Interviewer: The target is a hydrogenase maturation protease from an unclassified Cyanobium, or possibly one domain of it.

Target sequence: MVELVIGIGNRLRSDDGVGPRLAEEVEAWGLSGVESMAVPQLTPELAPRLAACARVLFIDAWLVDGVDASAAAAPLLESLEALELSAAPPSRFSHHSTPQALLQLAEGLYGQRPEAWWLRVPAHGLELGEQLSPATAAQLVPARRALRCWLDRDA

Starting minibinder: GLSEEEIEEILEEFEAKIEEIINMIRRGEDREDILEFFFKSYEEFIKFVREYGLEDHENVRYLRGLYRLVADVLTKDPKYRHYIKRYEEISQ

This is the structural model for those sequences.
């Protein structure tokens, strides 16, 4: 089984492109046993792929609106296992498939659930454009470090 | 005509039916019973989509993806594989 990296976001919306950008970088690293993809949003058709991998890392933008921008906002890498105790999907119909909802779908249909992690990178602007804001671009170094640690590739 | 809110409420009802089908699979209910419930739900869904011209609606596309995954699971065993043709006929 392989390790899967999924970068989520819209490449044409500034910092919302950070997930896809990092997923493309991981693909370019050419690591054996690692598969990487970029998607604008999570969809049900990913569920079989999740059921077939050993571990998955979702990379997503985290809009830090209302947070002090001078605070040390840094990429946040978390295990999704801990979050599921409190994060029942709200819902009903989900227009915004979340990693938790997609993992629940994979488990429900296939009886398989990968070890799952979420890397959220601070996002500061969503205007039309392909450029990351300087603040989000500065987070690429620690984000890459978190990725390499998770993939166990910097020994 | 239906308002967007009414459309979304009806689509939420179909999503709830799919969740029940997944629960029936998890509970190990009789596969033929699950297939009958599945096809009743899917036929109603496709009829609704066509009646209101909703083929390009974002939530309809999401639900079609879910129905396809469930159909694949229900028909994976060769004993039930012939149901794929029925699924494809309804999807047209």
């Amino acid at each position: 089984m392989v390790e899967l990296v999924i970068g989520i976001g819209n490449r044409l919306r500034s910092d919302d492109g950070v997930g896809p950008r990092l997923a493309e970088e991981v693909e370019a690293w050419g690591l054996s046993g690692v598969e990487s993809m970029a998607v604008p949003q999570l969809t049900p058709e990913l569920a079989p792929r999740l059921a077939a991998c050993a571990r998955v890392l979702f990379i997503d933008a985290w809009l830090v609106d209302g947070v002090d921008a001078s605070a040390a906002a840094a990429p946040l890498l978390e295990s999704l296992e801990a979050l599921e105790l409190s994060a029942a999907p709200p819902s009903r119909f989900s227009h915004h498939s979340t990693p938790q909802a997609l993992l629940q779908l994979a488990e429900g249909l296939y009886g398989q659930r990968p070890e799952a992690w979420w890397l959220r990178v601070p996002a500061h602007g969503l205007e039309l454009g392909e450029q990351l804001s300087p603040a989000t671009a500065a987070q690429l170094v620690p984000a890459r470090r978190a990725l390499r640690c998770w993939l166990d590739r910097d020994a | 005509g239906l308002s967007e809110e009414e459309i979304e409420e009806i689509l939420e009802e179909f999503e709830a039916k799919i969740e029940e089908i997944i629960n029936m699979i998890r509970r190990g209910e009789d596969r033929e019973d699950i297939l009958e419930f599945f096809f009743k739900s899917y036929e109603e869904f496709i009829k609704f989509v066509r009646e209101y011209g909703l083929e390009d609606h974002e939530n309809v596309r999401y639900l079609r993806g879910l129905y396809r995954l469930v159909a694949d699971v229900l028909t994976k065993d060769p004993k039930y594989r012939h149901y794929i043709k029925r699924y494809e006929e309804i999807s047209q």

Designer: All structures and effects here are computed, and none has been confirmed by experiment.

Interviewer: What happens to the binder with leucine in place of Glu12, aspartate in place of Arg26 and leucine in place of Val73?

Designer: Predicted affinity falls sharply, so the starting design remains the incumbent. Leu12 still lies against target Arg92 and Phe93. Asp26, however, loses arginine's hydrogen bond to the backbone of target Glu107, and binder Ile22 leaves target Gly108. Leu73 gives up target Tyr110 and only grazes Leu109. That end of the interface appears to loosen, though no single edit can be blamed.

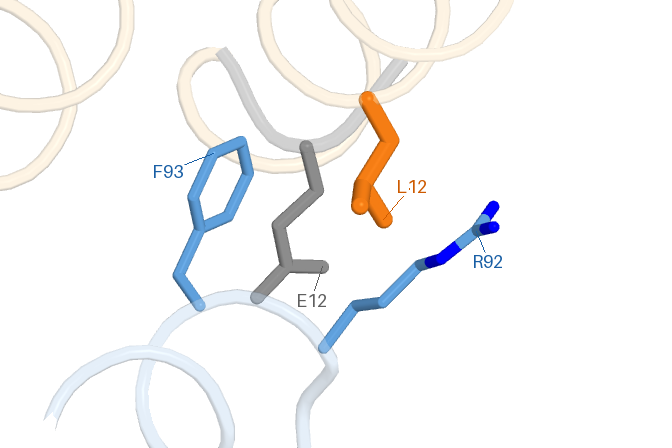
Leucine in place of Glu12 beside target Arg92 and Phe93, with the old side chain gray, the new one orange and target residues blue. The close-ups each come from a single predicted structure, whose polar contacts are dashed; only those that persist from model to model count as bonds in the text.

Interviewer: What about tyrosine in place of Glu8, in the binder's first helix?

Designer: It is predicted to be neutral. The glutamate only brushes target His95, while tyrosine rests against target Phe93. Aromatic rings often pair well, but this pairing brings no evident gain.

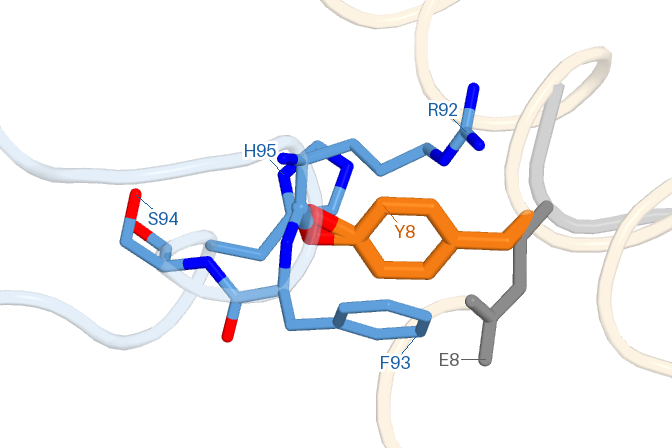
Tyrosine in place of Glu8, with target Arg92, Phe93, Ser94 and His95.

Interviewer: And proline in place of Glu8?

Designer: Predicted affinity holds steady. A faint contact with target His95 gives way to one with Phe93. With such different side chains tolerated, position 8 seems peripheral, and Glu8 stays.

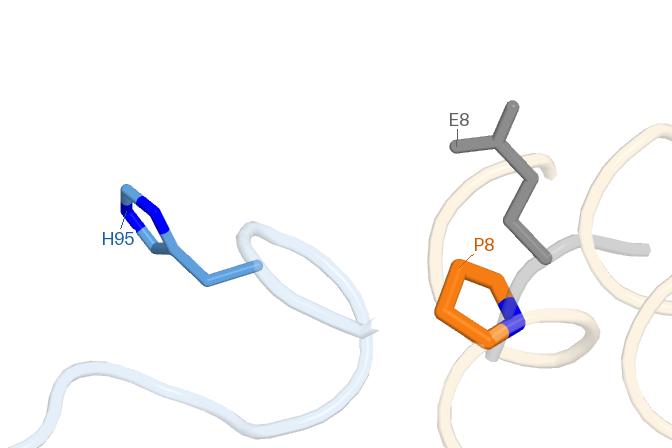
Proline in place of Glu8, with target His95.

Interviewer: In the binder's third helix, how does threonine in place of Asn59 fare?

Designer: The design is predicted to bind about as well as the incumbent. Threonine keeps the hydrogen bond to target His95 but loses asparagine's packing against His95 and Phe93. Binder Tyr62 and Leu63 also leave Phe93. The contacts don't explain why this costs so little.

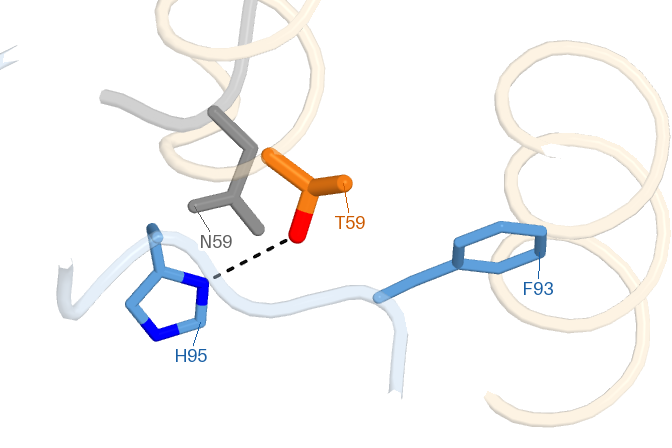
Threonine in place of Asn59, with target Phe93 and His95.

Interviewer: Suppose the binder has aspartate in place of Glu12, glycine in place of Leu66 and leucine in place of Val70.

Designer: That combination is predicted to be deleterious and is dropped. The binder shifts, Asp12 hydrogen-bonds to target His96, and Leu70 meets target Leu109. Gly66 loses leucine's packing against target Pro44 and Leu105, although binder Ile22 and Leu69 now reach Leu105. Binder Glu15 leaves target Phe93, and Val73 leaves Leu109 and Tyr110. Glycine removes a hydrophobic side chain and tends to destabilize helices, making it a plausible but unproven cause.

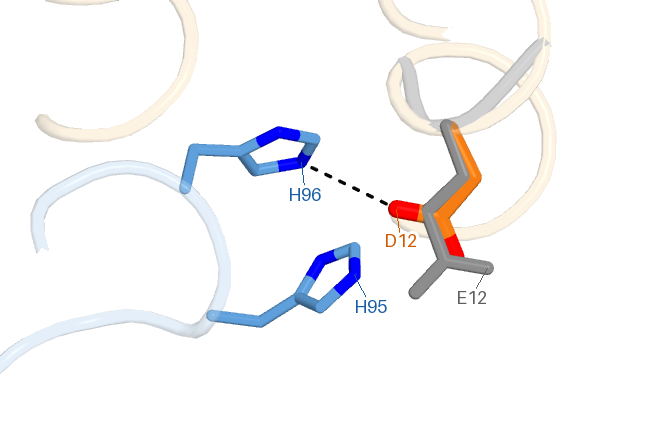
Aspartate in place of Glu12, with target His95 and His96 and the old binder laid onto the new pose.

Interviewer: What does asparagine in place of Glu12 do alone?

Designer: Predicted affinity is essentially unchanged. The shorter side chain lets go of target Arg92 and Phe93 and finds no lasting partner, suggesting that Glu12's contacts are dispensable.

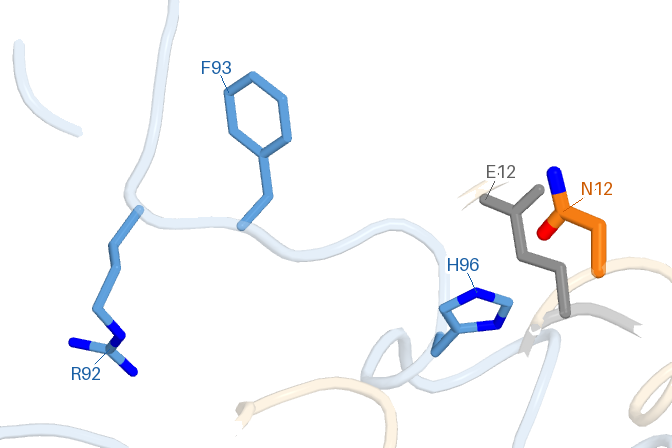
Asparagine in place of Glu12, with target Arg92, Phe93 and His96.

Interviewer: And proline in place of Glu12?

Designer: This too is predicted to be neutral. Proline sits against target Arg92 and Phe93 as glutamate does, so the negative charge seems unnecessary. Neither replacement is kept.

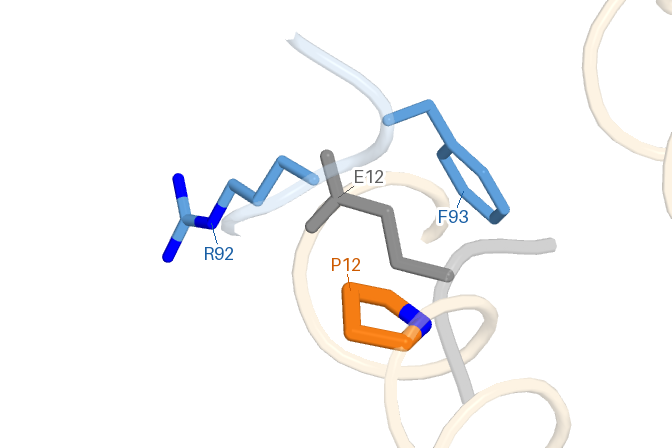
Proline in place of Glu12, with target Arg92 and Phe93.

Interviewer: How about tyrosine in place of Val73, in the third helix?

Designer: The design is predicted to bind neither better nor worse. Tyrosine preserves valine's contacts with target Leu109 and Tyr110, and binder Leu69 gains target Leu105. There seems to be room for a ring but no reward, so Val73 remains.

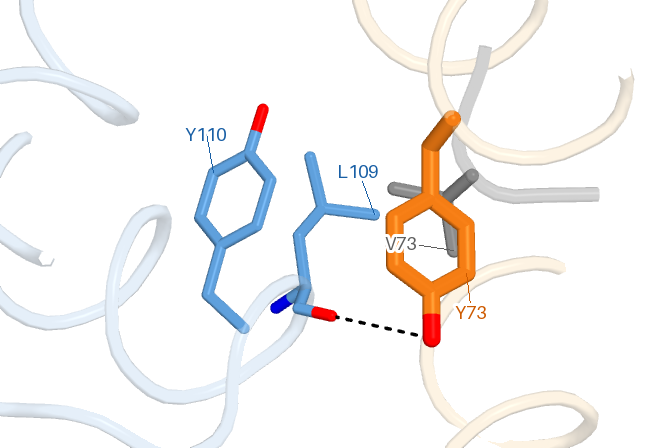
Tyrosine in place of Val73, with target Leu109 and Tyr110.

Interviewer: What comes of leucine in place of Glu12, serine in place of Arg26 and glutamine in place of Asn59?

Designer: Together they are predicted to be neutral, leaving the incumbent in place. Leu12 keeps only target Arg92, Ser26 loses the hydrogen bond to target Glu107, and Gln59 trades target Phe93 and His95 for a light touch on Ser94. Binder Glu15, Tyr62 and Leu63 lose their packing with Phe93. The contacts don't account for this tolerance, but Arg26 is apparently replaceable in this setting.

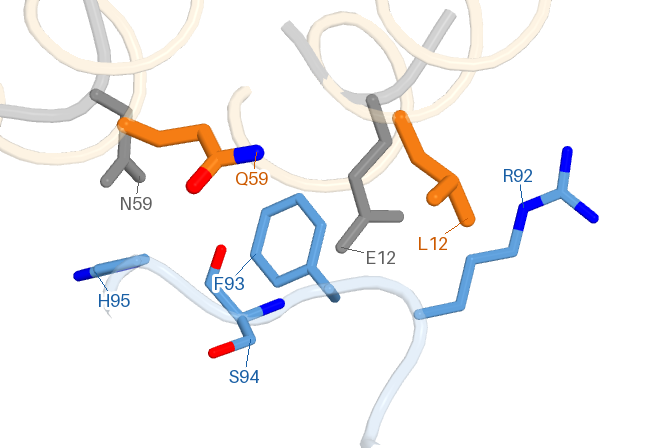
Leucine in place of Glu12 and glutamine in place of Asn59, with target Arg92, Phe93, Ser94 and His95.

Interviewer: What about leucine in place of Glu15, in the first helix?

Designer: Predicted affinity rises, and this design becomes the incumbent. Glutamate lies against target Phe93 and hydrogen-bonds to its backbone. Leucine forfeits that bond but nestles among target Arg92, Phe93 and His96. A nonpolar side chain probably suits these rings better, and it avoids the cost of drawing a charge out of water.

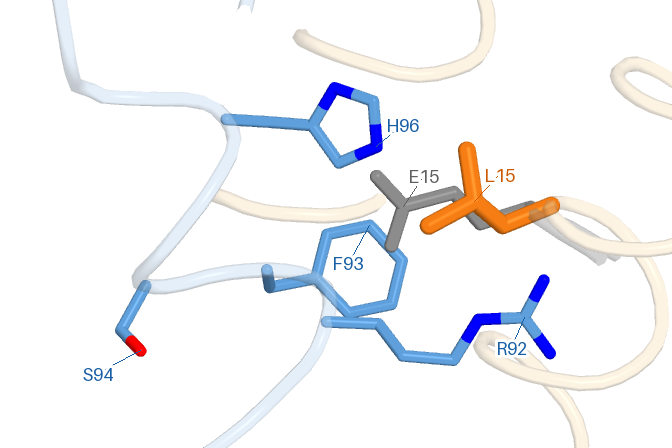
Leucine in place of Glu15, with target Arg92, Phe93, Ser94 and His96.

Interviewer: Next door, what does serine in place of Ala16 do?

Designer: It has no clear predicted effect and is left out. Alanine only skims target Arg92, and serine makes no steady contact, so little seems to be at stake.

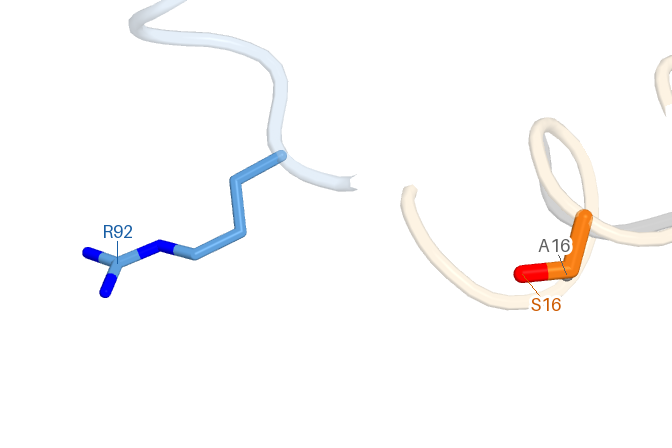
Serine in place of Ala16, with target Arg92.

Interviewer: And alanine in place of Gly65, in the third helix?

Designer: The edit is predicted to be beneficial and joins Leu15 in the incumbent. Glycine scarcely reaches target Pro44 and Glu45, whereas alanine's methyl group settles against Pro44. It likely fills a small gap and may also steady the helix. The gain comes despite the loss of a salt bridge between binder Glu19 and target Arg92.

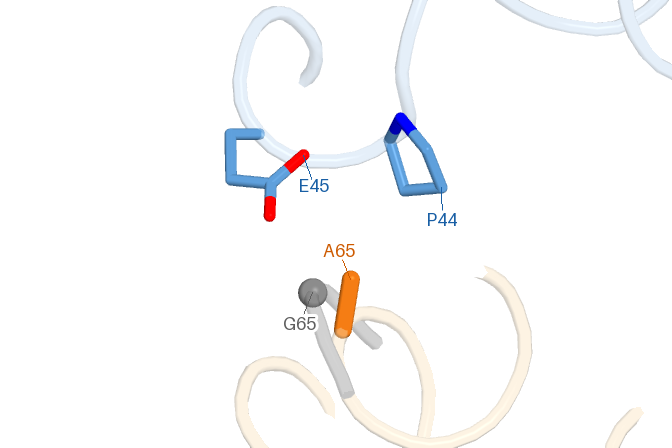
Alanine in place of Gly65, with target Pro44 and Glu45.

Interviewer: How does lysine in place of Ala16 compare?

Designer: Predicted affinity stays level, so Ala16 remains. Here alanine has no steady contact, while lysine lies along target Arg92, bringing like charges close. Binder Glu19 regains its salt bridge to Arg92, and the effects may cancel.

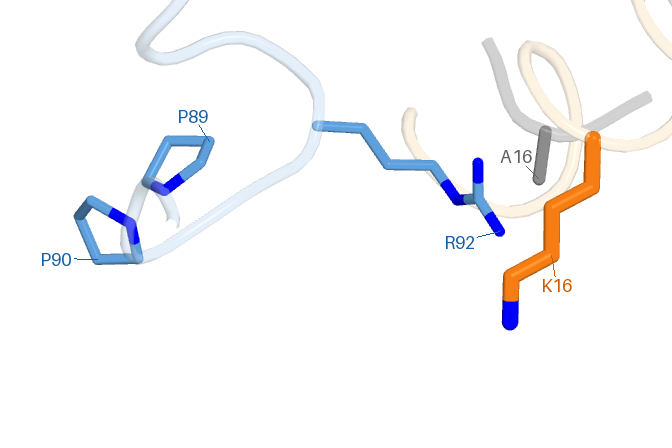
Lysine in place of Ala16, with target Pro89, Pro90 and Arg92.

Interviewer: What about leucine in place of Val70 by itself?

Designer: It is predicted to be neutral and isn't kept. The longer side chain turns a marginal contact with target Leu109 into proper packing. Binder Ile22, Leu69 and Val73 already meet that residue in the starting design, so more coverage may add little.

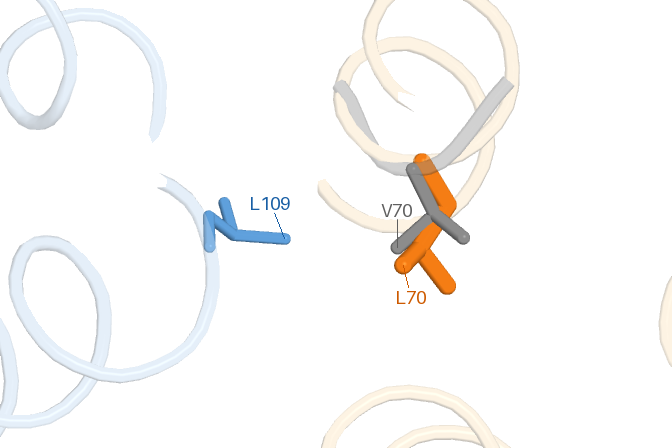
Leucine in place of Val70, with target Leu109.

Interviewer: And phenylalanine in place of Leu63, in the same helix?

Designer: The design is predicted to bind much as the incumbent does, so Leu63 stays. The pose moves, and position 63 switches from target Phe93 to His96. Binder Leu11, Glu12 and Leu15 also leave Phe93, while Glu12 hydrogen-bonds to target His95 and binder Tyr62 reaches target Thr43 and Ser97. This looks like an even exchange.

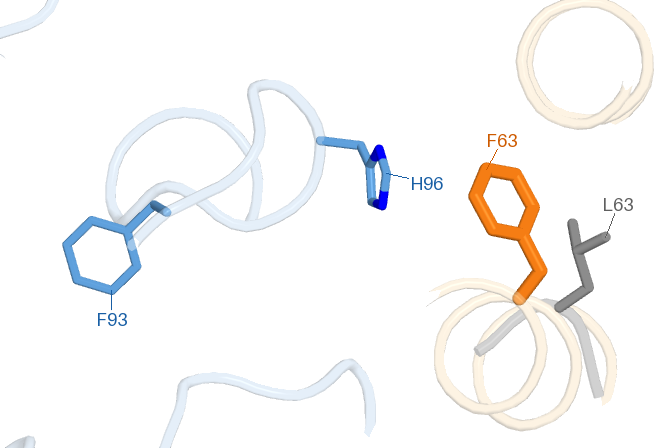
Phenylalanine in place of Leu63, with target Phe93 and His96.

Interviewer: What follows from leucine in place of Glu12, isoleucine in place of Glu19 and aspartate in place of Arg26?

Designer: This design is predicted to bind worse and is set aside. Leu12 adds target Arg92 to its Phe93 contact, Ile19 loses faint contacts with target Pro89 and Pro90, and Asp26 loses target Gly108. Both designs containing Asp26 fall in predicted affinity, unlike the one with Ser26. A negative charge near target Glu107 may be unfavorable, but that edit never appears alone.

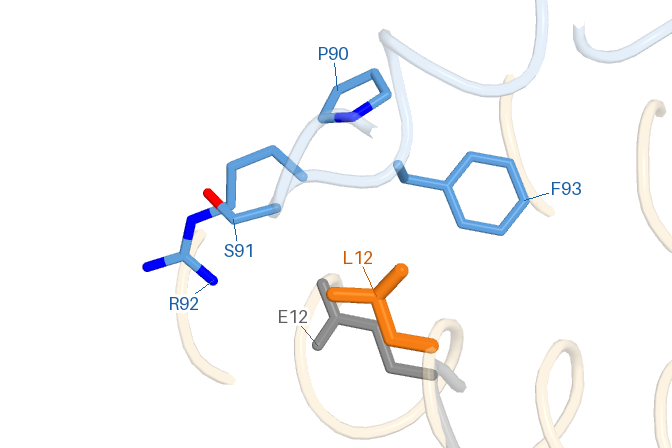
Leucine in place of Glu12, with target Pro90, Ser91, Arg92 and Phe93.

Interviewer: Consider tyrosine in place of Leu11, threonine in place of Leu66 and arginine in place of Leu69.

Designer: The set is predicted to be neutral, and the incumbent stands. In a shifted pose, Tyr11 meets target His96 instead of Phe93, while Thr66 retains target Pro44 and Leu105. Arg69 keeps target Pro44 and Pro48 but swaps Leu109 for Glu45, whose charge could suit it. Binder Tyr62 gains target Thr43 and Ser97, whereas Glu12 and Leu15 lose Phe93 and Arg26 loses Gly108. Gains and losses seem to balance.

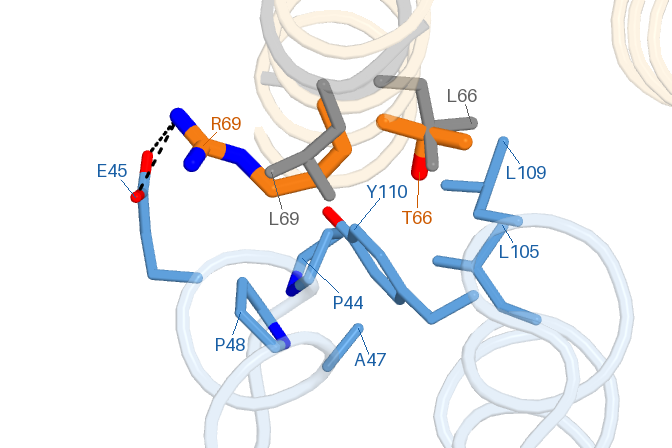
Arginine in place of Leu69 and threonine in place of Leu66, with target Pro44, Glu45, Ala47, Pro48, Leu105, Leu109 and Tyr110.

Interviewer: What about methionine in place of Ile34, leucine in place of Glu55 and valine in place of Leu66?

Designer: Predicted affinity rises, making this the incumbent. Position 34, in the binder's second helix, and position 55, in a loop, have no steady target contact before or after. Val66 meets target Pro44 and Leu105 just as leucine does. The contacts don't explain the gain, and no edit can be credited alone.

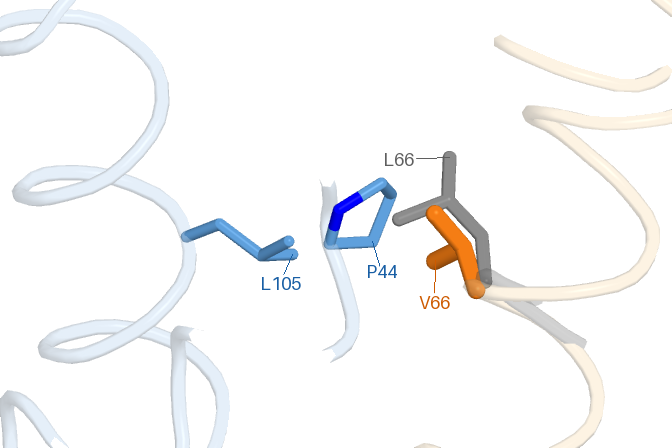
Valine in place of Leu66, with target Pro44 and Leu105.

Interviewer: Which design is best overall?

Designer: That last one, carrying Leu15, Met34, Leu55, Ala65 and Val66. It is predicted to bind far better than the start, with a confidently modelled interface.

Final sequence: GLSEEEIEEILEEFLAKIEEIINMIRRGEDREDMLEFFFKSYEEFIKFVREYGLLDHENVRYLRAVYRLVADVLTKDPKYRHYIKRYEEISQ

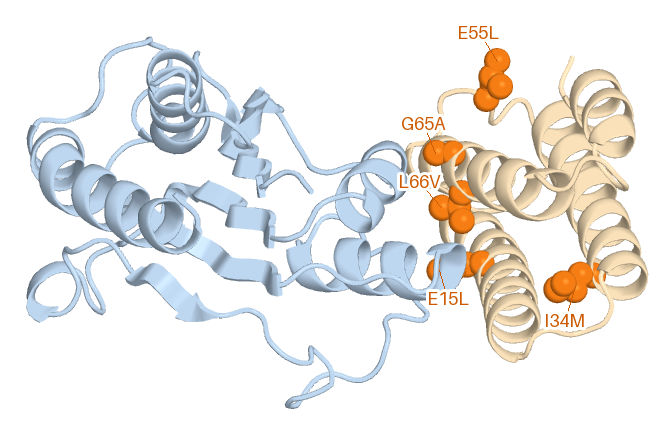
The final complex, with the target pale blue, the binder pale orange and side chains that differ from the start as orange spheres.

Interviewer: What does this target want from a binder?

Designer: The predictions favor largely nonpolar coverage from the first and third helices. Binder Leu11, Leu15, Tyr62 and Leu63 gather around target Phe93, with leucine preferred over glutamate at 15. Target Pro44 is met by Tyr62, Val66, Leu69 and Ala65, where a methyl group is favored over glycine. Val66 also covers target Leu105, while binder Ile22, Leu69 and Val73 cover Leu109, with Val73 reaching Tyr110. Binder Arg26 hydrogen-bonds to the backbone of target Gly108, though it may not be essential.

Binder positions 8, 12, 16 and 59 appear tolerant, and extra bulk at 63, 70 or 73 brings no predicted gain. Aspartate at 26 and glycine at 66 look best avoided, though that evidence comes only from combined edits.